# Substitutions in a minibinder modelled against 2,4-dihydroxyhept-2-ene-1,7-dioic acid aldolase

The target is 2,4-dihydroxyhept-2-ene-1,7-dioic acid aldolase from the Parcubacteria group, or possibly one domain of it.

Target sequence: MEKEYDDWNKLKKDLSTKKSNIFFHKGDIWFASIGKNIGDEEDGKHSSFERPILIVRKFNNNIFLGIPLTLNEEKEGKYYHKLNSFSGSTAILSQVRLFDAKRLLRIIGKVENEELKEVKSKIRKIV

Starting binder sequence: SLEPSFAKMSPEDAKILRSFVDMAIRKGQLTPEIIEMVREFPSMSPEAQEDLKLAAKLKLALQ

Co-folded model of the target and the binder:
């Protein structure tokens, strides 16, 4: 466990020095390096600490609002949205947050604008 | 300094974003990238502004 945090710290330092020129847009789904997180937050997987993230809003070339995805079928309820445009994945609405584009690794899909609007609407209702 | 940027916002928007920045400072999470994003808030589209305020409110509520 401490070794995984140390390994993530090392990757995080490498990512922080990475020159970001990745071209991304709202509605994209990317694998992103999200690391080893605290508590109930979703962790990244594999040596790259990666997980799929749905981009909800691009604020600039560096910062976006994103939602981690899961393949866990048992995740249901008001904190979750099963994606129609990217089948087999569920958006974890309660873990929506700001991310740095330096975390982005590779694009794996897109969702339609109408589903994106639905997702944003559900996030606003969680409060 | 972000004070010139806050001055360009409505009082209500500035209150939300100031609270978000203050929390980021307390948690050691204020980065140059976040600072630049907050500086750009007044020039964002209304929809982008609402999305950023949503992100800020959620972060504040979950602390």
């Amino acid at each position: 466990m401490e070794k995984e945090y140390d390994d993530w710290n090392k990757l995080k330092k490498d990512l922080s020095t990475k020159k970001s020129n990745i071209f991304f847009h709202k509605g994209d789904i990317w694998f992103a390096s999200i690391g080893k997180n605290i508590g109930d937050e979703e962790d990244g997987k594999h040596s790259s600490f990666e997980r799929p993230i749905l981009i909800v809003r691009k604020f600039n070339n560096n910062i976006f609002l994103g939602i981690p995805l899961t393949l866990n079928e048992e995740k249901e309820g008001k904190y979750y949205h099963k994606l129609n445009s990217f089948s087999g994945s569920t958006a974890i609405l309660s873990q929506v947050r700001l991310f740095d584009a330096k975390r982005l690794l590779r694009i794996i899909g897109k969702v339609e604008n109408e589903e994106l609007k639905e997702v944003k609407s559900k996030i606003r209702k969680i409060v | 300094s972000l004070e010139p940027s806050f001055a360009k916002m409505s009082p209500e928007d500035a209150k939300i974003l100031r609270s978000f920045v203050d929390m980021a400072i307390r948690k050691g999470q204020l980065t140059p990238e976040i600072i630049e994003m907050v500086r750009e808030f007044p020039s964002m589209s209304p929809e982008a502004q609402e999305d950023l305020k949503l992100a800020a409110k959620l972060k504040l509520a979950l602390q």

All structures and changes in binding described here are computed predictions for each variant, not measurements.

## M37A + L52F + A55F + L62V

The first candidate alters M37 in binder helix 3 and L52, A55 and L62 in helix 4. Their original contacts are unknown, because the starting design cannot be placed reliably on the target.

The candidate comes out far ahead in the prediction and becomes the parent. F52 rests against target F59 and L98, F55 against target L65, V96, R97 and L98, and V62 against target Y79, while A37 grazes target I63 and L98. The aromatic rings plausibly cover a hydrophobic patch, although no single substitution can be credited.

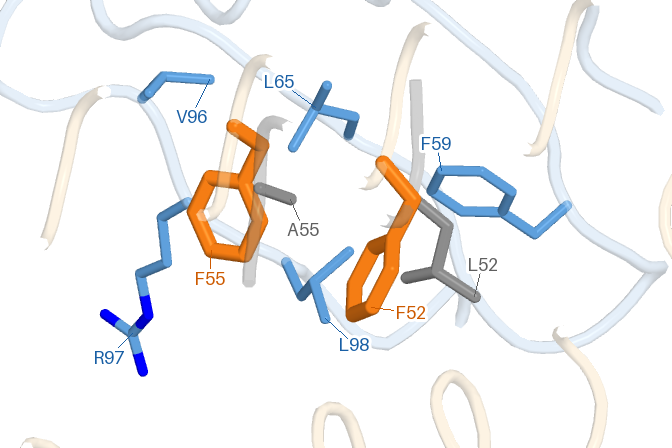
A55F and L52F beside target F59, L65, V96, R97 and L98, with old side chains gray, new ones orange and target residues blue. Here and below, any dashes link polar atoms that lie close in one sampled model; some don't hold up in repeat predictions, and the text doesn't count them.

## A37S

Serine adds a hydroxyl to binder A37, which lightly contacts target I63 and L98. The substitution is predicted to be very harmful, and the binding mode becomes uncertain. A polar group probably finds no hydrogen-bond partner among these aliphatic side chains.

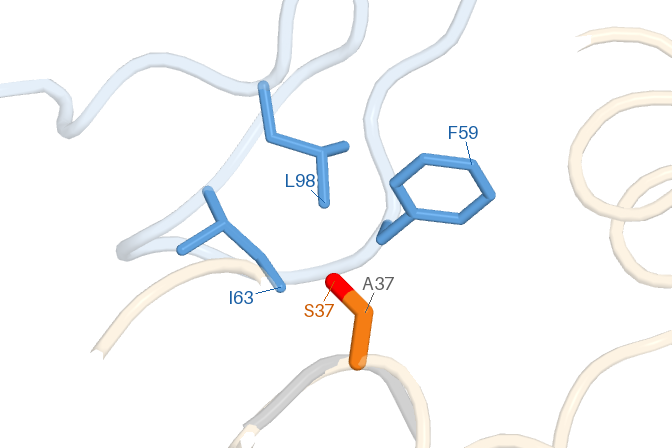
A37S laid onto the parent's pose, near target F59, I63 and L98.

## S19A

Binder S19, in helix 2, has no persistent contact with the target. Alanine is predicted to be harmless but brings no gain, so serine stays. The new residue also makes no lasting contact, which likely explains the indifference.

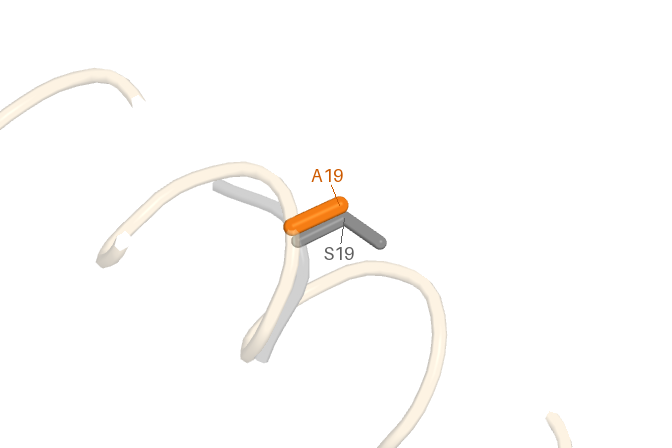
S19A, with no target residue close enough to be drawn.

## F52W

This candidate enlarges the ring of binder F52, which lies against target F59 and L98. It scores far below the parent and has no dependable placement. The indole may be too broad for a space that accommodates a phenyl ring.

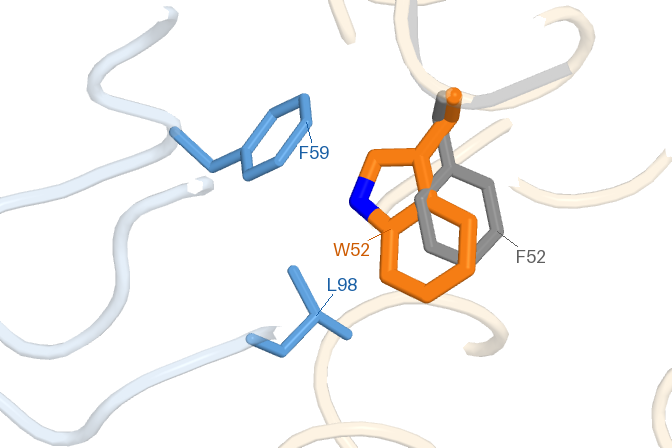
F52W laid onto the parent's pose, beside target F59 and L98.

## L54Y

Tyrosine replaces binder L54, which meets target K120, I123 and R124 on a helix, and V127 just beyond. The candidate falls far behind in the prediction, leaving its contacts undefined. Leucine can nestle among nonpolar side chains and the aliphatic stems of lysine and arginine, where a long, rigid phenol probably fits poorly.

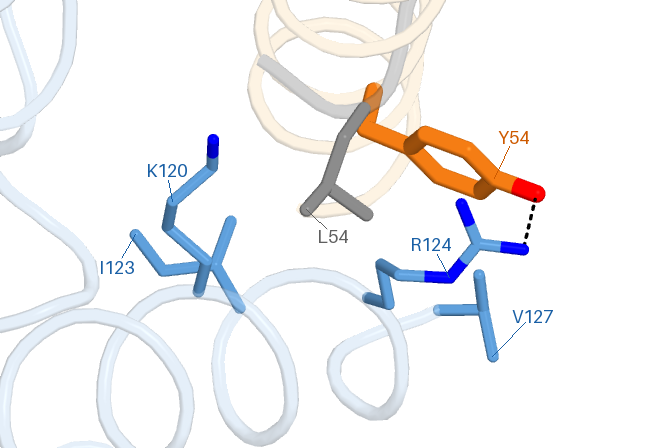
L54Y with target K120, I123, R124 and V127.

## F55N

Binder F55, which spans target L65, V96, R97 and L98, becomes asparagine. This is predicted to be strongly harmful, and no reliable complex emerges. A small amide would presumably leave much of this surface uncovered and put polar atoms in largely hydrophobic surroundings.

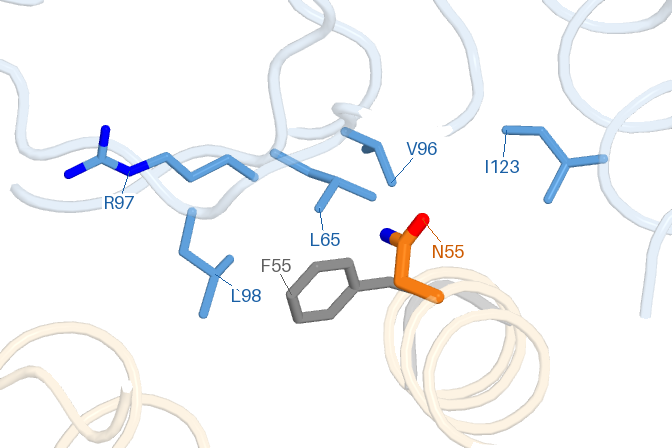
F55N laid onto the parent's pose, with target L65, V96, R97, L98 and I123.

## E47G + A48V + L54M + L58Q

These substitutions all lie in binder helix 4. E47 brushes target R57, A48 sits against target F59, L54 meets target K120, I123, R124 and V127, and L58 contacts target I123, I126 and V127.

The candidate scores far below the parent, with an unresolved binding mode. Glutamine brings polarity to a nonpolar site, glycine can weaken a helix, and valine or methionine may disturb the fit, but their effects cannot be separated.

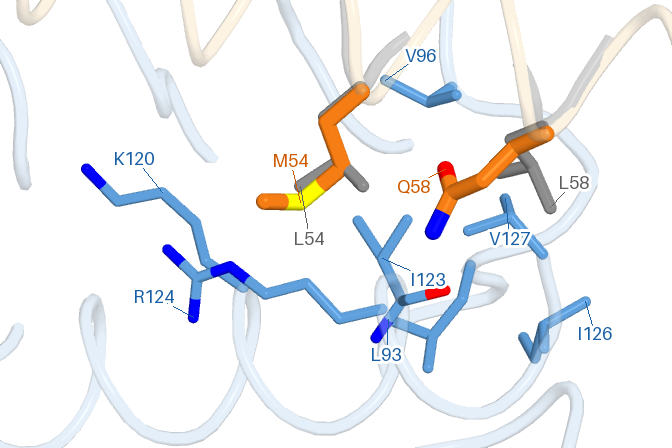
L58Q and L54M laid onto the parent's pose, among target L93, V96, K120, I123, R124, I126 and V127.

## E33K

This substitution reverses the charge of binder E33, in helix 3, which contacts target I63, L98 and D100 and shares the aspartate's negative charge. The candidate comes out far behind in the prediction and cannot be positioned with confidence. Pairing a positive charge with target D100 is apparently not enough. The nonpolar neighbours, or nearby target K102, may disfavor lysine.

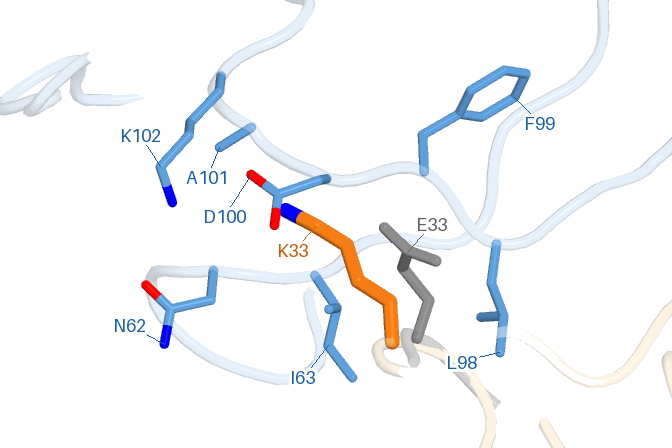
E33K laid onto the parent's pose, with target N62, I63, L98, F99, D100, A101 and K102.

## A37F

Phenylalanine replaces binder A37, whose methyl group only just reaches target I63 and L98. The change is predicted to be very harmful, and the model no longer settles on an arrangement. Although the site is nonpolar, it may lack room for a rigid ring.

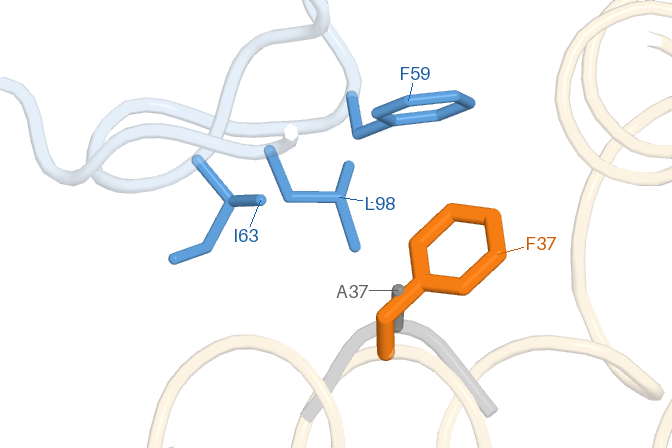
A37F beside target F59, I63 and L98.

## A37M

This candidate restores the starting methionine in place of binder A37, with its marginal contacts to target I63 and L98. It scores above the parent and is carried forward.

M37 lies firmly against target F59, I63 and L98, while binder E33 loses its packing contact with target D100. A flexible, nonpolar chain seems to fill space that alanine leaves empty, without serine's polarity or phenylalanine's rigid bulk. The first candidate's gain therefore probably came from helix 4.

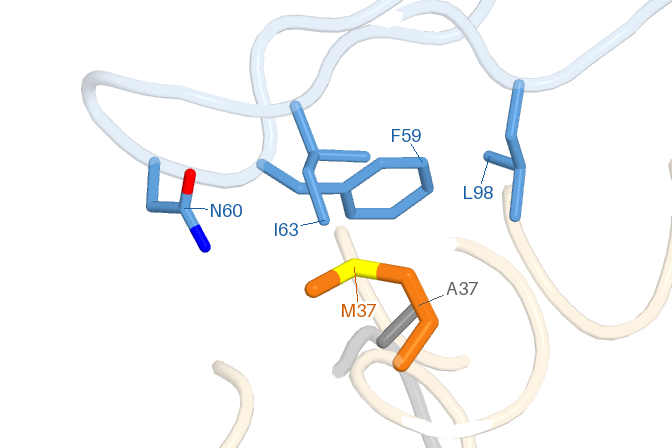
A37M with target F59, N60, I63 and L98.

## I34V + E40P + F55V + K59E

In binder helix 3, I34 grazes target L98 and E40 hydrogen-bonds to target N60. In helix 4, F55 covers target L65, V96, R97 and L98, and K59 hydrogen-bonds to the backbone of target S94 and V96.

Together the substitutions are predicted to be highly harmful, and the placement becomes unreliable. The valines remove nonpolar bulk, proline can disrupt a helix, and glutamate cannot donate hydrogen bonds to backbone carbonyls as lysine can. Any of these could contribute.

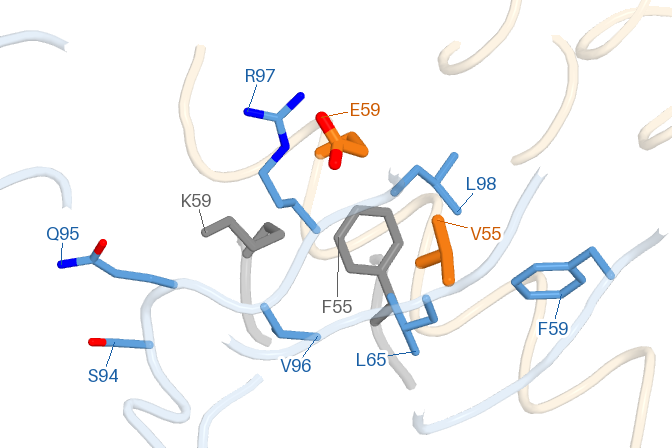
F55V and K59E with target F59, L65, S94, Q95, V96, R97 and L98.

## F55L

Leucine takes the place of binder F55 over target L65, V96, R97 and L98. The candidate scores far below the parent and lacks a well-defined binding mode. Since leucine is also hydrophobic, the result suggests that the size or flat face of the ring matters.

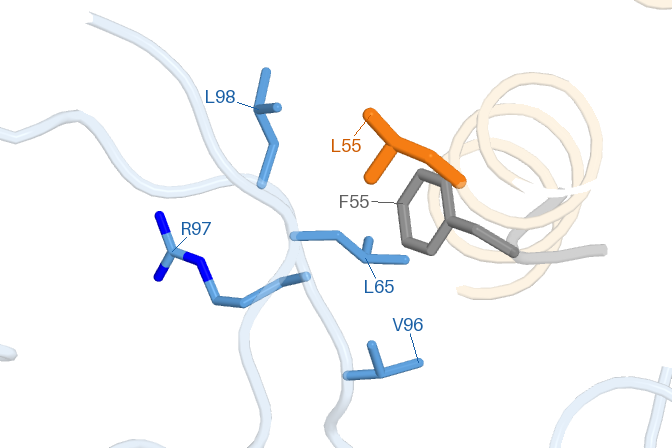
F55L against target L65, V96, R97 and L98.

## D51Y

Binder D51, in helix 4, forms salt bridges with target R57 and K120 and here becomes tyrosine. The candidate comes out well behind in the prediction.

Y51 still contacts both basic residues and adds target F59, and binder E47 now rests against target R57, but the salt bridges are gone. Extra packing apparently cannot replace a negative charge between two positive ones.

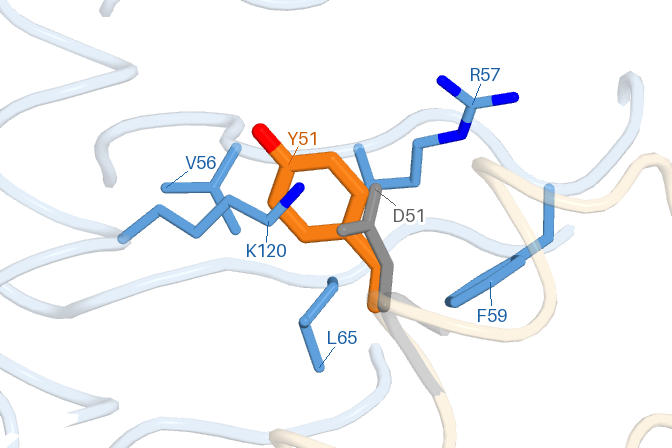
D51Y with target V56, R57, F59, L65 and K120.

## F55M

This candidate puts a flexible chain in place of binder F55, which contacts target L65, V96, R97 and L98. Methionine is predicted to be very harmful. It keeps target L65 and L98 but loses V96 and R97. Together with the asparagine and leucine results, this suggests that the site needs the breadth of a phenyl ring.

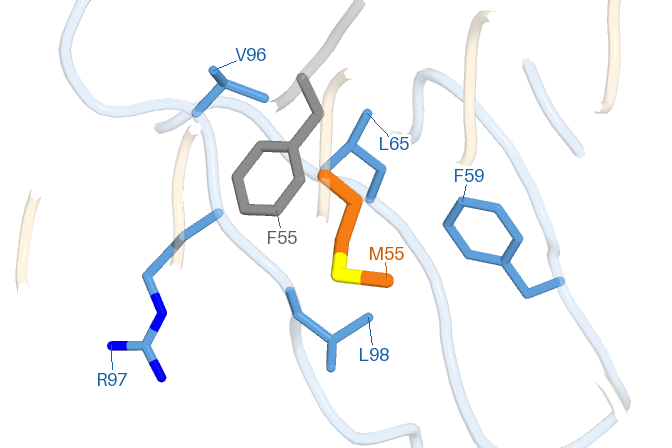
F55M with target F59, L65, V96, R97 and L98.

## E33L

Leucine replaces binder E33, which in the current parent contacts target I63 and L98 and lies near the like-charged D100. The candidate scores far above the parent and replaces it.

L33 retains target I63 and L98 and also reaches F99 and D100. It probably both removes the repulsion and improves nonpolar packing. Lysine also removed the negative charge yet fared badly in an earlier parent, so hydrophobic character appears to matter more than charge pairing.

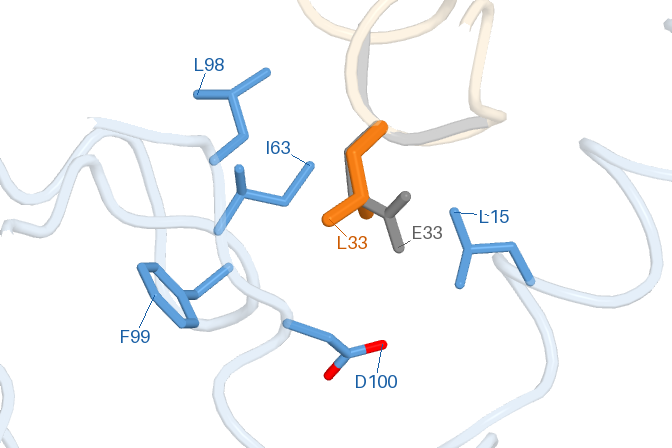
E33L with target L15, I63, L98, F99 and D100, the old binder laid onto the new pose.

## L2V

Binder L2, at the start of helix 1, makes no consistent contact with the target. Valine scores about level with the parent and is not retained. It likewise forms no stable contact, so this position probably contributes little to the interface.

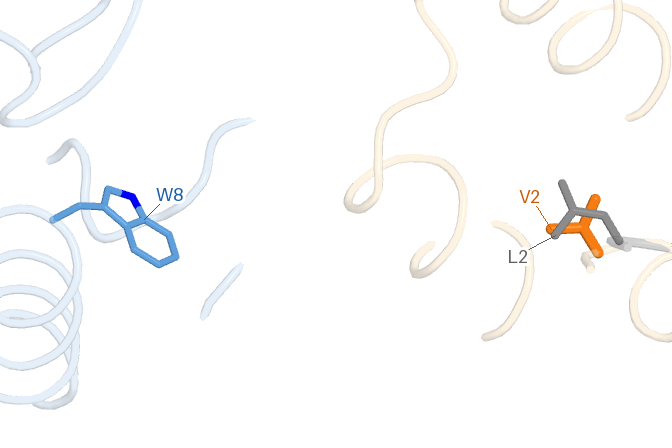
L2V with target W8.

## E47I

Isoleucine replaces binder E47, which makes only glancing contact with target R57. The substitution is predicted to be strongly harmful, leaving the binder's position uncertain. So light a contact does not explain so large a loss. Longer-range attraction to the arginine, or the stability of helix 4, may be involved.

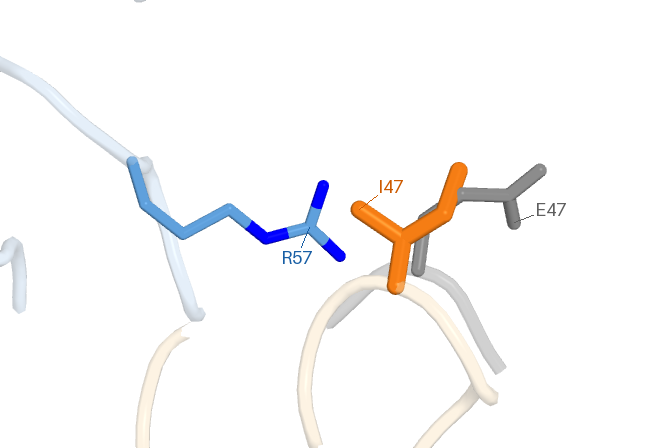
E47I beside target R57.

## I34T + F55W + L58V + V62M

In the parent, binder I34 skims target L98, and F55 covers target L65, V96, R97 and L98. Binder L58 meets target V96, I123, I126 and V127, and V62 rests on target Y79.

The candidate falls far behind in the prediction. T34 still skims target L98, W55 keeps the ring's contacts and adds a hydrogen bond to the backbone of target V96, and M62 contacts target Y79 and S94. However, V58 loses target I123 and I126, and binder L54 loses target K120 and V127. Looser packing along the target helix is a plausible cause, though no substitution is isolated.

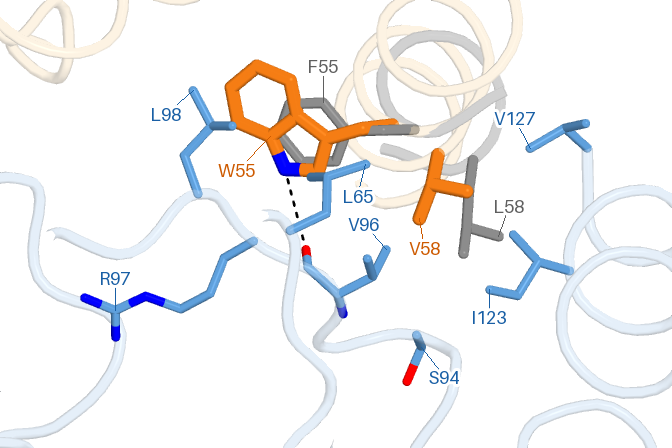
F55W and L58V with target L65, S94, V96, R97, L98, I123 and V127.

## The resulting design

The best design is the E33L candidate, which differs from the start by E33L + L52F + A55F + L62V and has methionine restored at position 37. It scores far above the starting design, and its interface is predicted with confidence.

Final binder sequence: SLEPSFAKMSPEDAKILRSFVDMAIRKGQLTPLIIEMVREFPSMSPEAQEDFKLFAKLKLAVQ

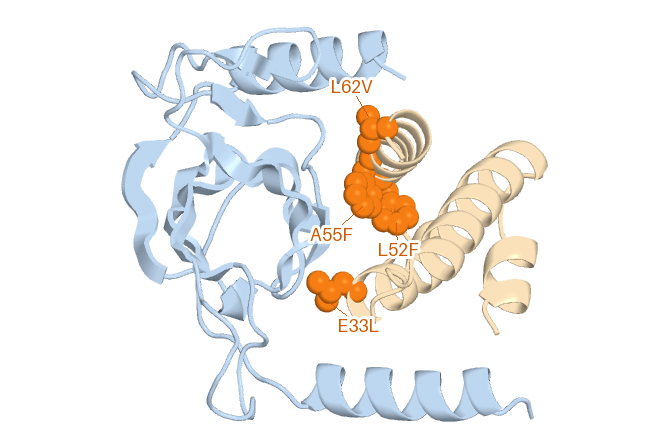
The whole final complex, with the target pale blue, the binder pale orange and side chains that differ from the start as orange spheres.

## What the predictions favor

The predictions favor closely fitted hydrophobic side chains from binder helices 3 and 4 over the target strands bearing F59, I63, L65 and L98. Binder position 33 does best with leucine, 37 with methionine, and 52 and 55 with phenylalanine. Binder L54 and L58 extend this surface across target I123, I126 and V127. Binder E36, M44, A48, K57 and V62 add peripheral contacts whose individual value is untested.

Among polar residues, the predictions favor binder D51 between target R57 and K120 and, for less clear reasons, binder E47. Binder K59 hydrogen-bonds to the backbone of target S94 and V96, but is never varied alone.

On the binder, the predictions argue against a charge at 33, serine or phenylalanine at 37, tryptophan at 52, tyrosine at 51 or 54, isoleucine at 47, and smaller or non-aromatic residues at 55. Conservative substitutions at positions 2 and 19 make little predicted difference.